Biochemist: The target is the iron-only hydrogenase system regulator from unclassified Anaerotignum: MSQAAIISVILKNPQESQSAFNAIVSEYHSTIQGRMGIPYKKGTIALISLIIVAQIDTINEFVGKVRNIENVVVNANIAEDNIN

The starting nanobody, numbered sequentially, is: QVQLVESGGGLVQSGDSLRLSCTASGRTSEINLMGWYRQAPGKRRELVADILRSGKTYYADSVKGRFTISRDNTKDTVYLQMNSLKPEDTAVYYCNALDKYTLEQYWGKGTQVTVSS

The two are predicted to dock like this:
Amino acid sequence: MSQAAIISVILKNPQESQSAFNAIVSEYHSTIQGRMGIPYKKGTIALISLIIVAQIDTINEFVGKVRNIENVVVNANIAEDNIN
Amino acid sequence: QVQLVESGGGLVQSGDSLRLSCTASGRTSEINLMGWYRQAPGKRRELVADILRSGKTYYADSVKGRFTISRDNTKDTVYLQMNSLKPEDTAVYYCNALDKYTLEQYWGKGTQVTVSS
Repeated sequence: MSQAAIISVILKNPQESQSAFNAIVSEYHSTIQGRMGIPYKKGTIALISLIIVAQIDTINEFVGKVRNIENVVVNANIAEDNIN
Repeated sequence: QVQLVESGGGLVQSGDSLRLSCTASGRTSEINLMGWYRQAPGKRRELVADILRSGKTYYADSVKGRFTISRDNTKDTVYLQMNSLKPEDTAVYYCNALDKYTLEQYWGKGTQVTVSS
């Protein structure tokens, strides 16, 4: 059963981490429904938002890999499937 | 509220094998992804291998074919079998666990692995 997640990523040093981040995103490309990113403070920081739809195990794998990158902050919210 | 305890580290010679174990205790029902990271002196901590409750695994390229991660979900224990050890594998090995929904991480205190030539 797939779940939706909204994932916020901050690259505190994009010159060193953007390539590793992009490689992970490419690996999980089929699960990504939307991606937005902007440079911040003259590109010294990158702010990224992702929408992923995947099995919970896949979401956990993705977050685990991105958190392994130096100078990266990850926050995620798993959308509940309840519509009342 | 999850505690991780590693064991199995030690001093071995190049080419030897070691098996690490990590047992989770506390509120472990929501722990899905567990794994091993390592940190050598002067280097950043890196992912070695991880495993989901389902048994699906991931390995860093540097250890593929030499290391095997496995887990026993009834004991909340994860294992890392390290074969054909090299001096480059010398590091403190840390157990890591990820809460399924909150994505909170838990870390063990680490166990030293030293591989002499």

Structural biologist: All structures here are predicted, and every binding outcome is computed from them rather than measured.

Biochemist: What do L103H and E104I do in the nanobody's CDR3?

Structural biologist: They are expected to hurt. L103 lies against the target's V63 and A76 and hydrogen-bonds to R67 through its backbone, while E104 only grazes R67. The mutant has no reliable pose; polar histidine may suit that hydrophobic patch poorly.

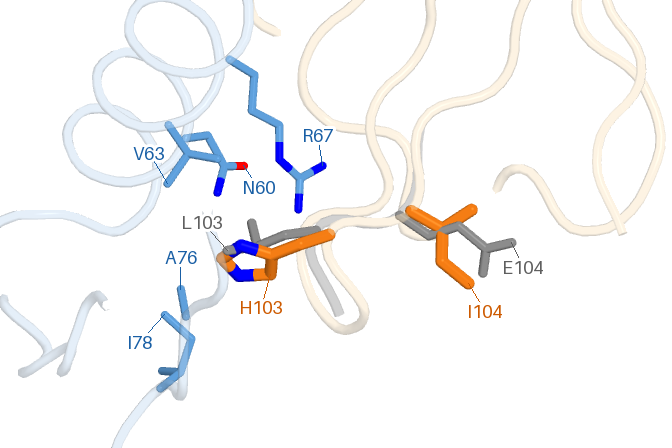
L103H and E104I are overlaid near V63, R67 and A76, with old side chains gray, new ones orange and target residues blue. Only one of the repeated predictions is pictured each time, with dashes for its possible hydrogen bonds; the discussion ignores those that don't recur across predictions.

Biochemist: And Y58R in CDR2, with D99H in CDR3?

Structural biologist: The modelled interface improves, making this the template. Arginine keeps tyrosine's contact with the target's K65 and reaches the G64 backbone with a hydrogen bond. Neither residue at 99 makes steady contact, but the binder's L98 now meets target V63. Either mutation could be responsible.

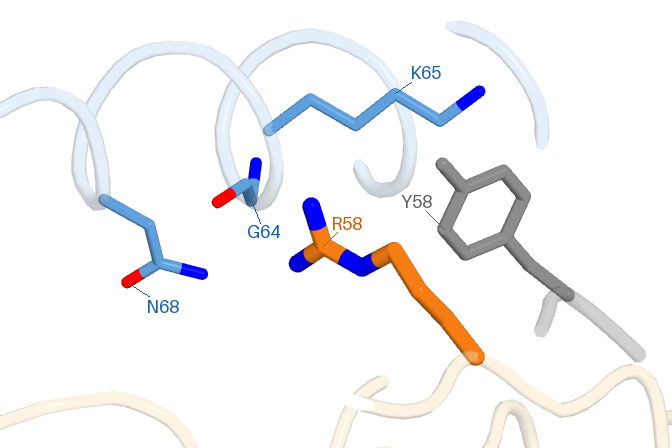
Y58R is shown with target G64, K65 and N68.

Biochemist: What about K100R and L103A in CDR3?

Structural biologist: This mutant is predicted to bind more tightly and becomes the template. Arginine preserves lysine's contact with target I56 and its backbone hydrogen bond to N60. Alanine trades leucine's V63 and A76 contacts for N75, and the binder's T102 gains a backbone-to-backbone hydrogen bond with A76. A smaller side chain may let the loop approach that target strand.

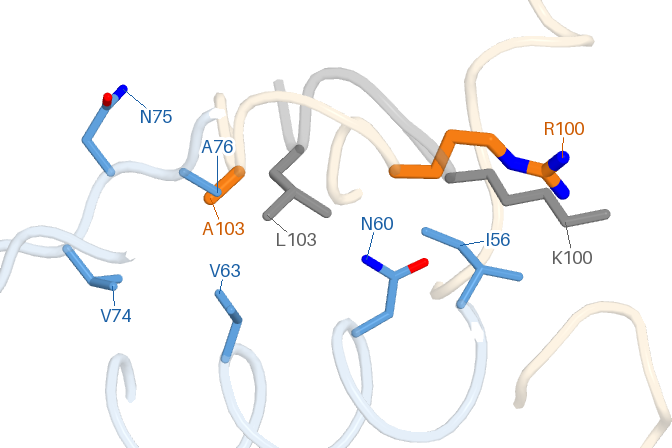
L103A and K100R appear with target I56, N60, N75 and A76.

Biochemist: How do Y101V and Q105F fare in that loop?

Structural biologist: They are inferior by the score, and the pose changes. Y101 rests against target I56, I78 and E80, pairing backbones with I78; valine holds no steady contact. Q105 hydrogen-bonds to target R67, which phenylalanine's side chain cannot do, and the ring ends up against E61 and K65.

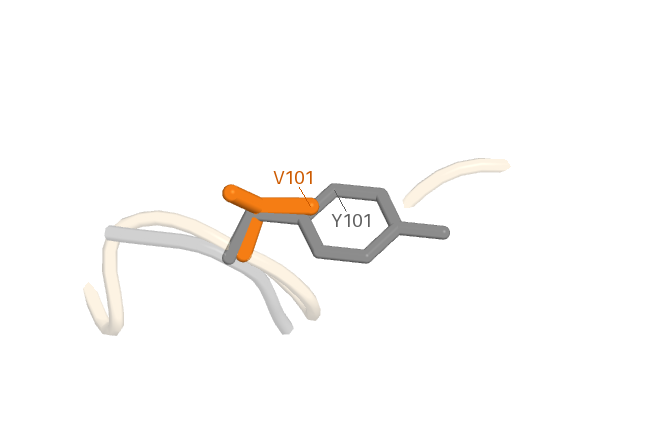
Y101V is shown with the old binder laid onto the new pose.

Biochemist: Suppose we take L52P in CDR2 with T102I in CDR3?

Structural biologist: Predicted binding falls sharply, with no dependable pose. In the template, L52 touches target D57 and T102 pairs with the A76 backbone. Proline may distort CDR2, or the larger isoleucine may disturb the pairing.

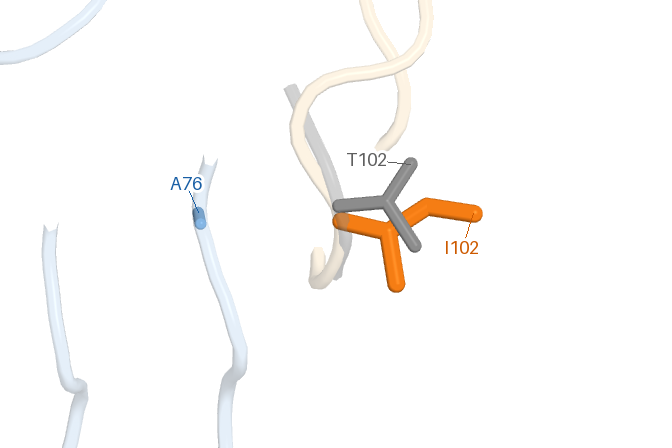
T102I is overlaid on the template pose beside target A76.

Biochemist: What happens with L33P in CDR1 and Q105L?

Structural biologist: The modelled interface deteriorates badly, leaving the placement uncertain. L33 only skims target N60, G64 and R67, so proline might act through the nanobody's fold. Leucine at 105 cannot reproduce glutamine's hydrogen bond to R67.

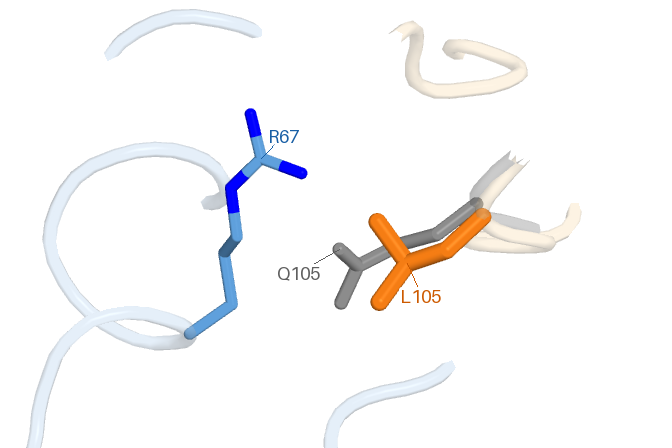
Q105L is overlaid beside target R67.

Biochemist: And L52T with Y101F?

Structural biologist: That pair is far inferior by the score and lacks a trustworthy pose. Threonine offers less surface than leucine to target D57. Phenylalanine keeps the ring that meets I56 and I78 but drops the hydroxyl, which may matter near E80.

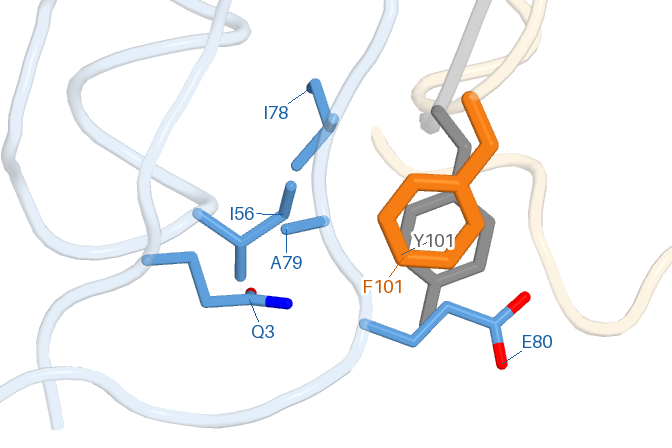
Y101F is overlaid near target I56, I78 and E80.

Biochemist: What about R58E with the reversion R100K?

Structural biologist: Together they are predicted to boost binding, and the template adopts both. Lysine repeats arginine's contacts with target I56 and N60, while glutamate only brushes K65, which arginine lay against. The contacts don't explain the gain, though a negative charge near that lysine might be favorable.

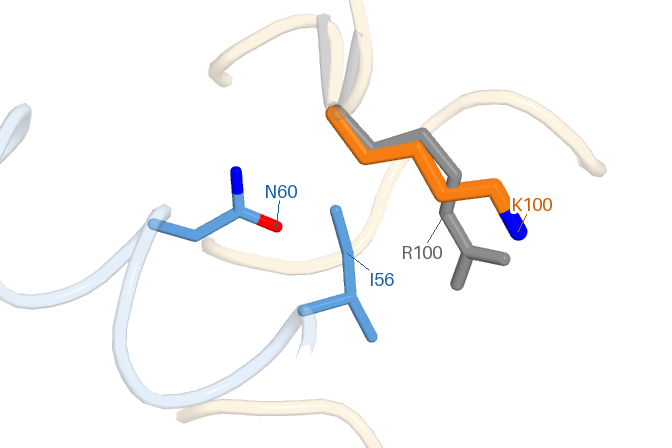
R100K is shown with target I56 and N60.

Biochemist: How does L52Y with Y101F compare?

Structural biologist: It is expected to hurt greatly, and no firm pose emerges. L52 now lies across target D57 and E61, where tyrosine may be too bulky. Y101F again removes the hydroxyl, but its own effect remains unseparated.

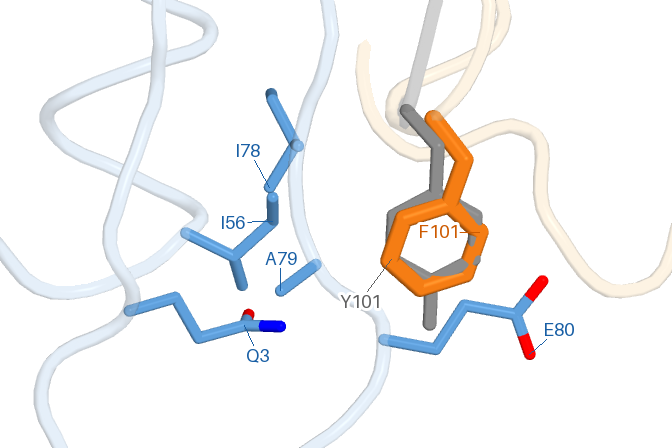
Y101F is overlaid among target Q3, I56, I78 and E80.

Biochemist: And L33F with S54G in CDR2?

Structural biologist: The mutant is predicted to bind much more weakly, without a settled pose. Glycine removes the hydroxyl that S54 hydrogen-bonds to target D57. Phenylalanine adds bulk where leucine hardly meets the target helix.

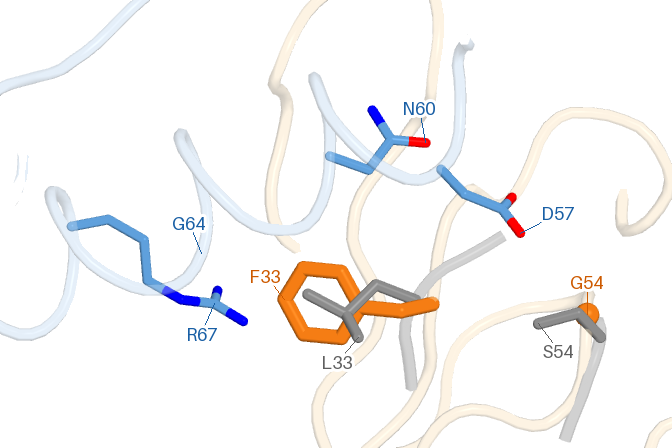
L33F and S54G are overlaid near target D57, N60, G64 and R67.

Biochemist: What do N96Y and Y101W do in CDR3?

Structural biologist: They are predicted to diminish binding greatly, and the pose is unreliable. N96 hydrogen-bonds to target R67, a geometry tyrosine is unlikely to match. Tryptophan may not fit Y101's place against I56 and I78.

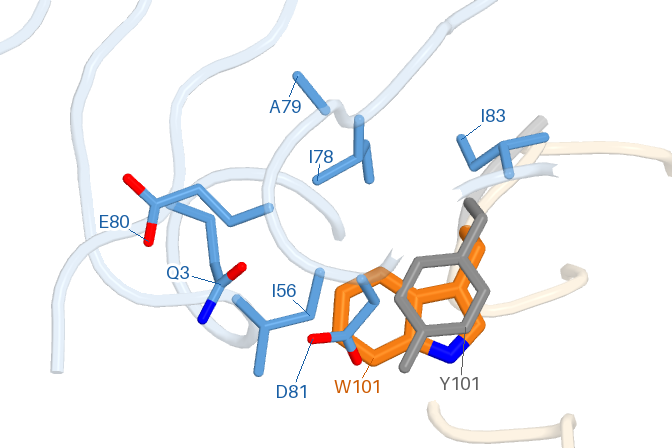
Y101W appears with target I56, I78, E80 and I83.

Biochemist: What about L52K and N96Q?

Structural biologist: By the score they are much inferior, with no convincing placement. Lysine might seem suited to target D57 and E61, but leucine's shape may matter more than charge. Glutamine keeps N96's amide yet could overshoot R67.

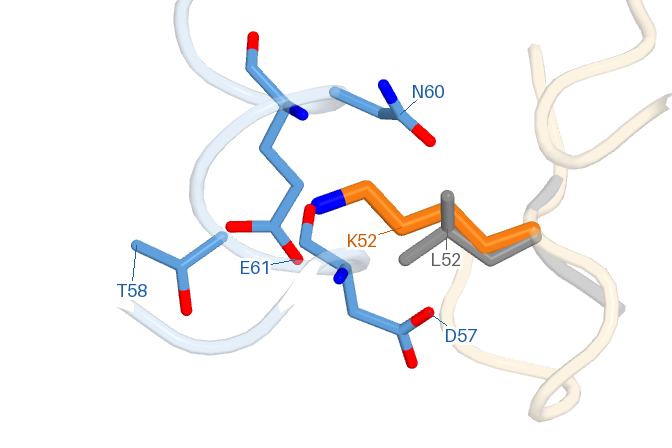
L52K is overlaid near target D57 and E61.

Biochemist: And N32Q in CDR1 with Q105W?

Structural biologist: The modelled interface deteriorates severely and the pose is in doubt. N32 hydrogen-bonds to target D57 and N60, which a longer amide may miss. Tryptophan puts a large ring where Q105's amide engages R67.

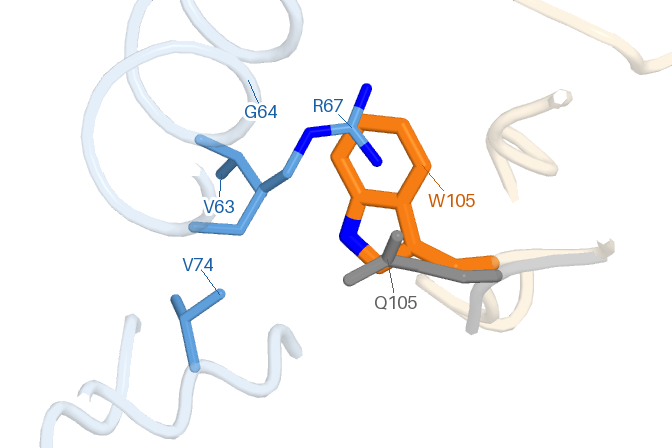
Q105W is overlaid near target V63, G64 and R67.

Biochemist: How about N32A with K100N?

Structural biologist: Expect much weaker binding from this mutant, which has no credible pose. Alanine cannot form N32's side-chain hydrogen bonds to target D57 and N60. Asparagine lacks the long hydrocarbon stem that lysine or arginine can lay against I56.

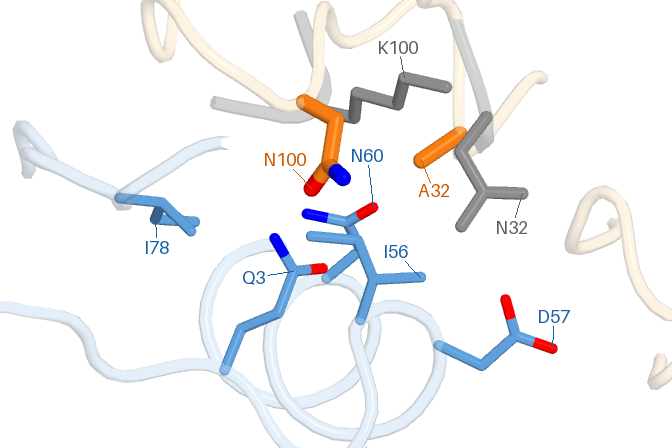
K100N and N32A are overlaid near target I56, D57 and N60.

Biochemist: What follows from T102V and A103F?

Structural biologist: The modelled interface deteriorates greatly. Phenylalanine exchanges alanine's contact with target N75 for I59, V63, A76 and I78, and the binder's N32 and L98 gain contacts with N60 and R67, respectively. However, residue 102 loses its backbone bond to A76, and the binder's framework Y37 loses its hydrogen bond to R67. The added hydrophobic contact apparently cannot compensate.

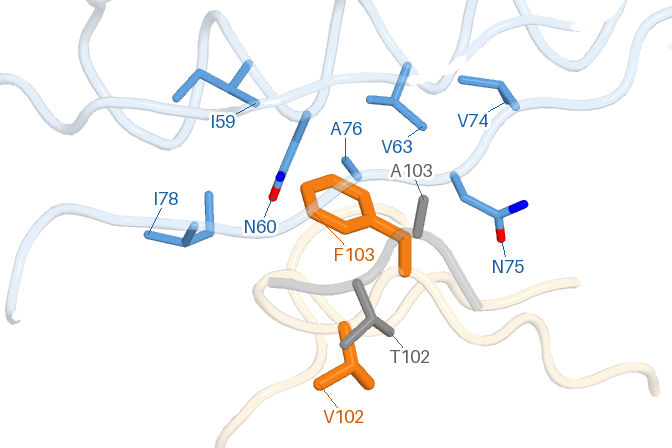
A103F and T102V appear with target I59, V63, A76 and I78.

Biochemist: And K100R with A103V?

Structural biologist: They are expected to hurt substantially. Arginine keeps lysine's contacts. Valine adds target V63 and A76 to the N75 contact, but the binder's T102 loses its backbone bond to A76. Since an earlier template carried R100, I suspect valine holds the loop off the strand.

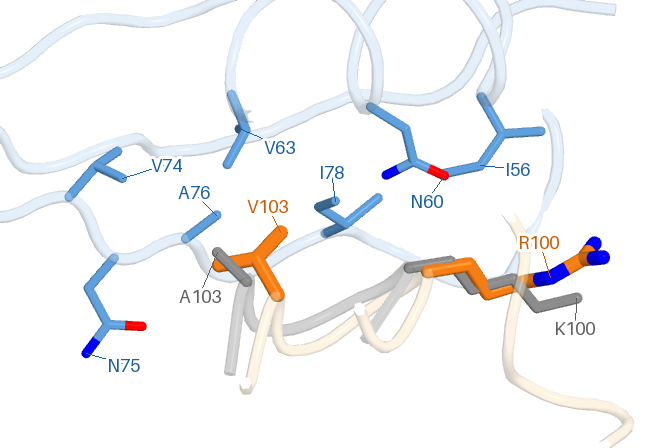
A103V and K100R appear with target I56, V63, N75 and A76.

Biochemist: What if A103V comes with L52F?

Structural biologist: That is far inferior by the score, and the docking is uncertain. Phenylalanine may crowd target D57 and E61 where leucine fits, while valine again enlarges the residue beside N75.

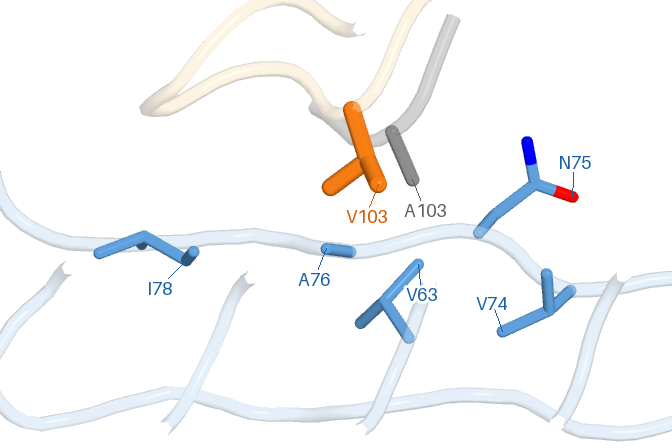
A103V is overlaid near target V63, N75 and A76.

Biochemist: How do L33N and K56L in CDR2 fare?

Structural biologist: They are predicted to diminish binding steeply, leaving no secure pose. Leucine cannot make K56's salt bridge with target E61. L33's slight contacts say little about asparagine's effect.

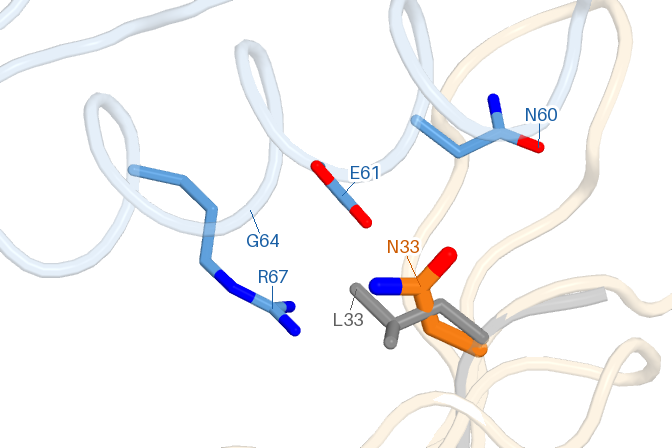
L33N is overlaid near target N60, E61, G64 and R67.

Biochemist: And N32Q with Y101I?

Structural biologist: The mutant is predicted to bind far more weakly, with its placement unresolved. Glutamine may misalign the hydrogen bonds to target D57 and N60, and isoleucine lacks the flat ring spanning I56, I78 and E80.

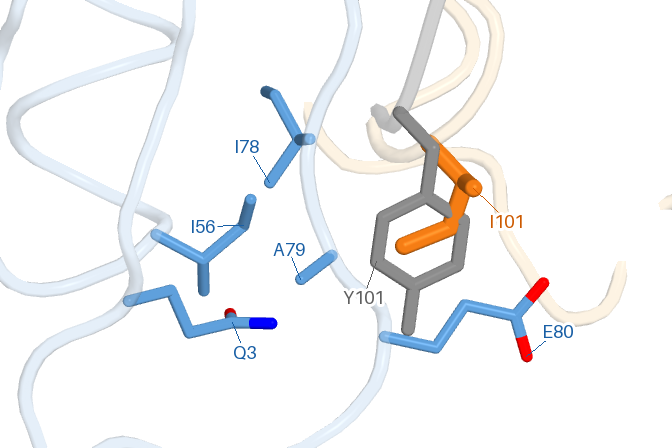
Y101I is overlaid beside target I56, I78 and E80.

Biochemist: Which design comes out best overall?

Structural biologist: The template carrying Y58E, D99H and L103A. It is far superior to the start by the score, with a confidently predicted interface: QVQLVESGGGLVQSGDSLRLSCTASGRTSEINLMGWYRQAPGKRRELVADILRSGKTEYADSVKGRFTISRDNTKDTVYLQMNSLKPEDTAVYYCNALHKYTAEQYWGKGTQVTVSS

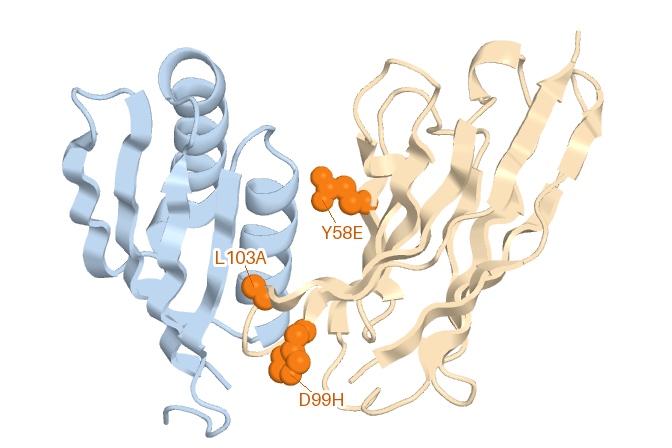
The final complex shows the target in pale blue, the binder in pale orange and changed side chains as orange spheres.

Biochemist: So what does this target want from a binder?

Structural biologist: The predictions favor a CDR3 that pairs with the target's strand, through the backbones of Y101 with I78 and T102 with A76. That goes with tyrosine at 101, small alanine at 103, a long side chain at 100 against target I56, and L98 against V63.

Along the helix, they favor short polar N32 and S54 at target D57, with N32 also reaching N60, leucine at 52, and positive K56 at E61. Target R67 takes hydrogen bonds from the binder's Y37, N96 and Q105, while framework R44 forms a salt bridge with E70. Glutamate at 58 and histidine at 99 accompany gains, without a clear role in the final contacts.

The predictions argue against enlarging 103, replacing Y101, L52 or L33, and removing or lengthening those polar partners. Because the mutations come in pairs, each single-position preference remains an inference.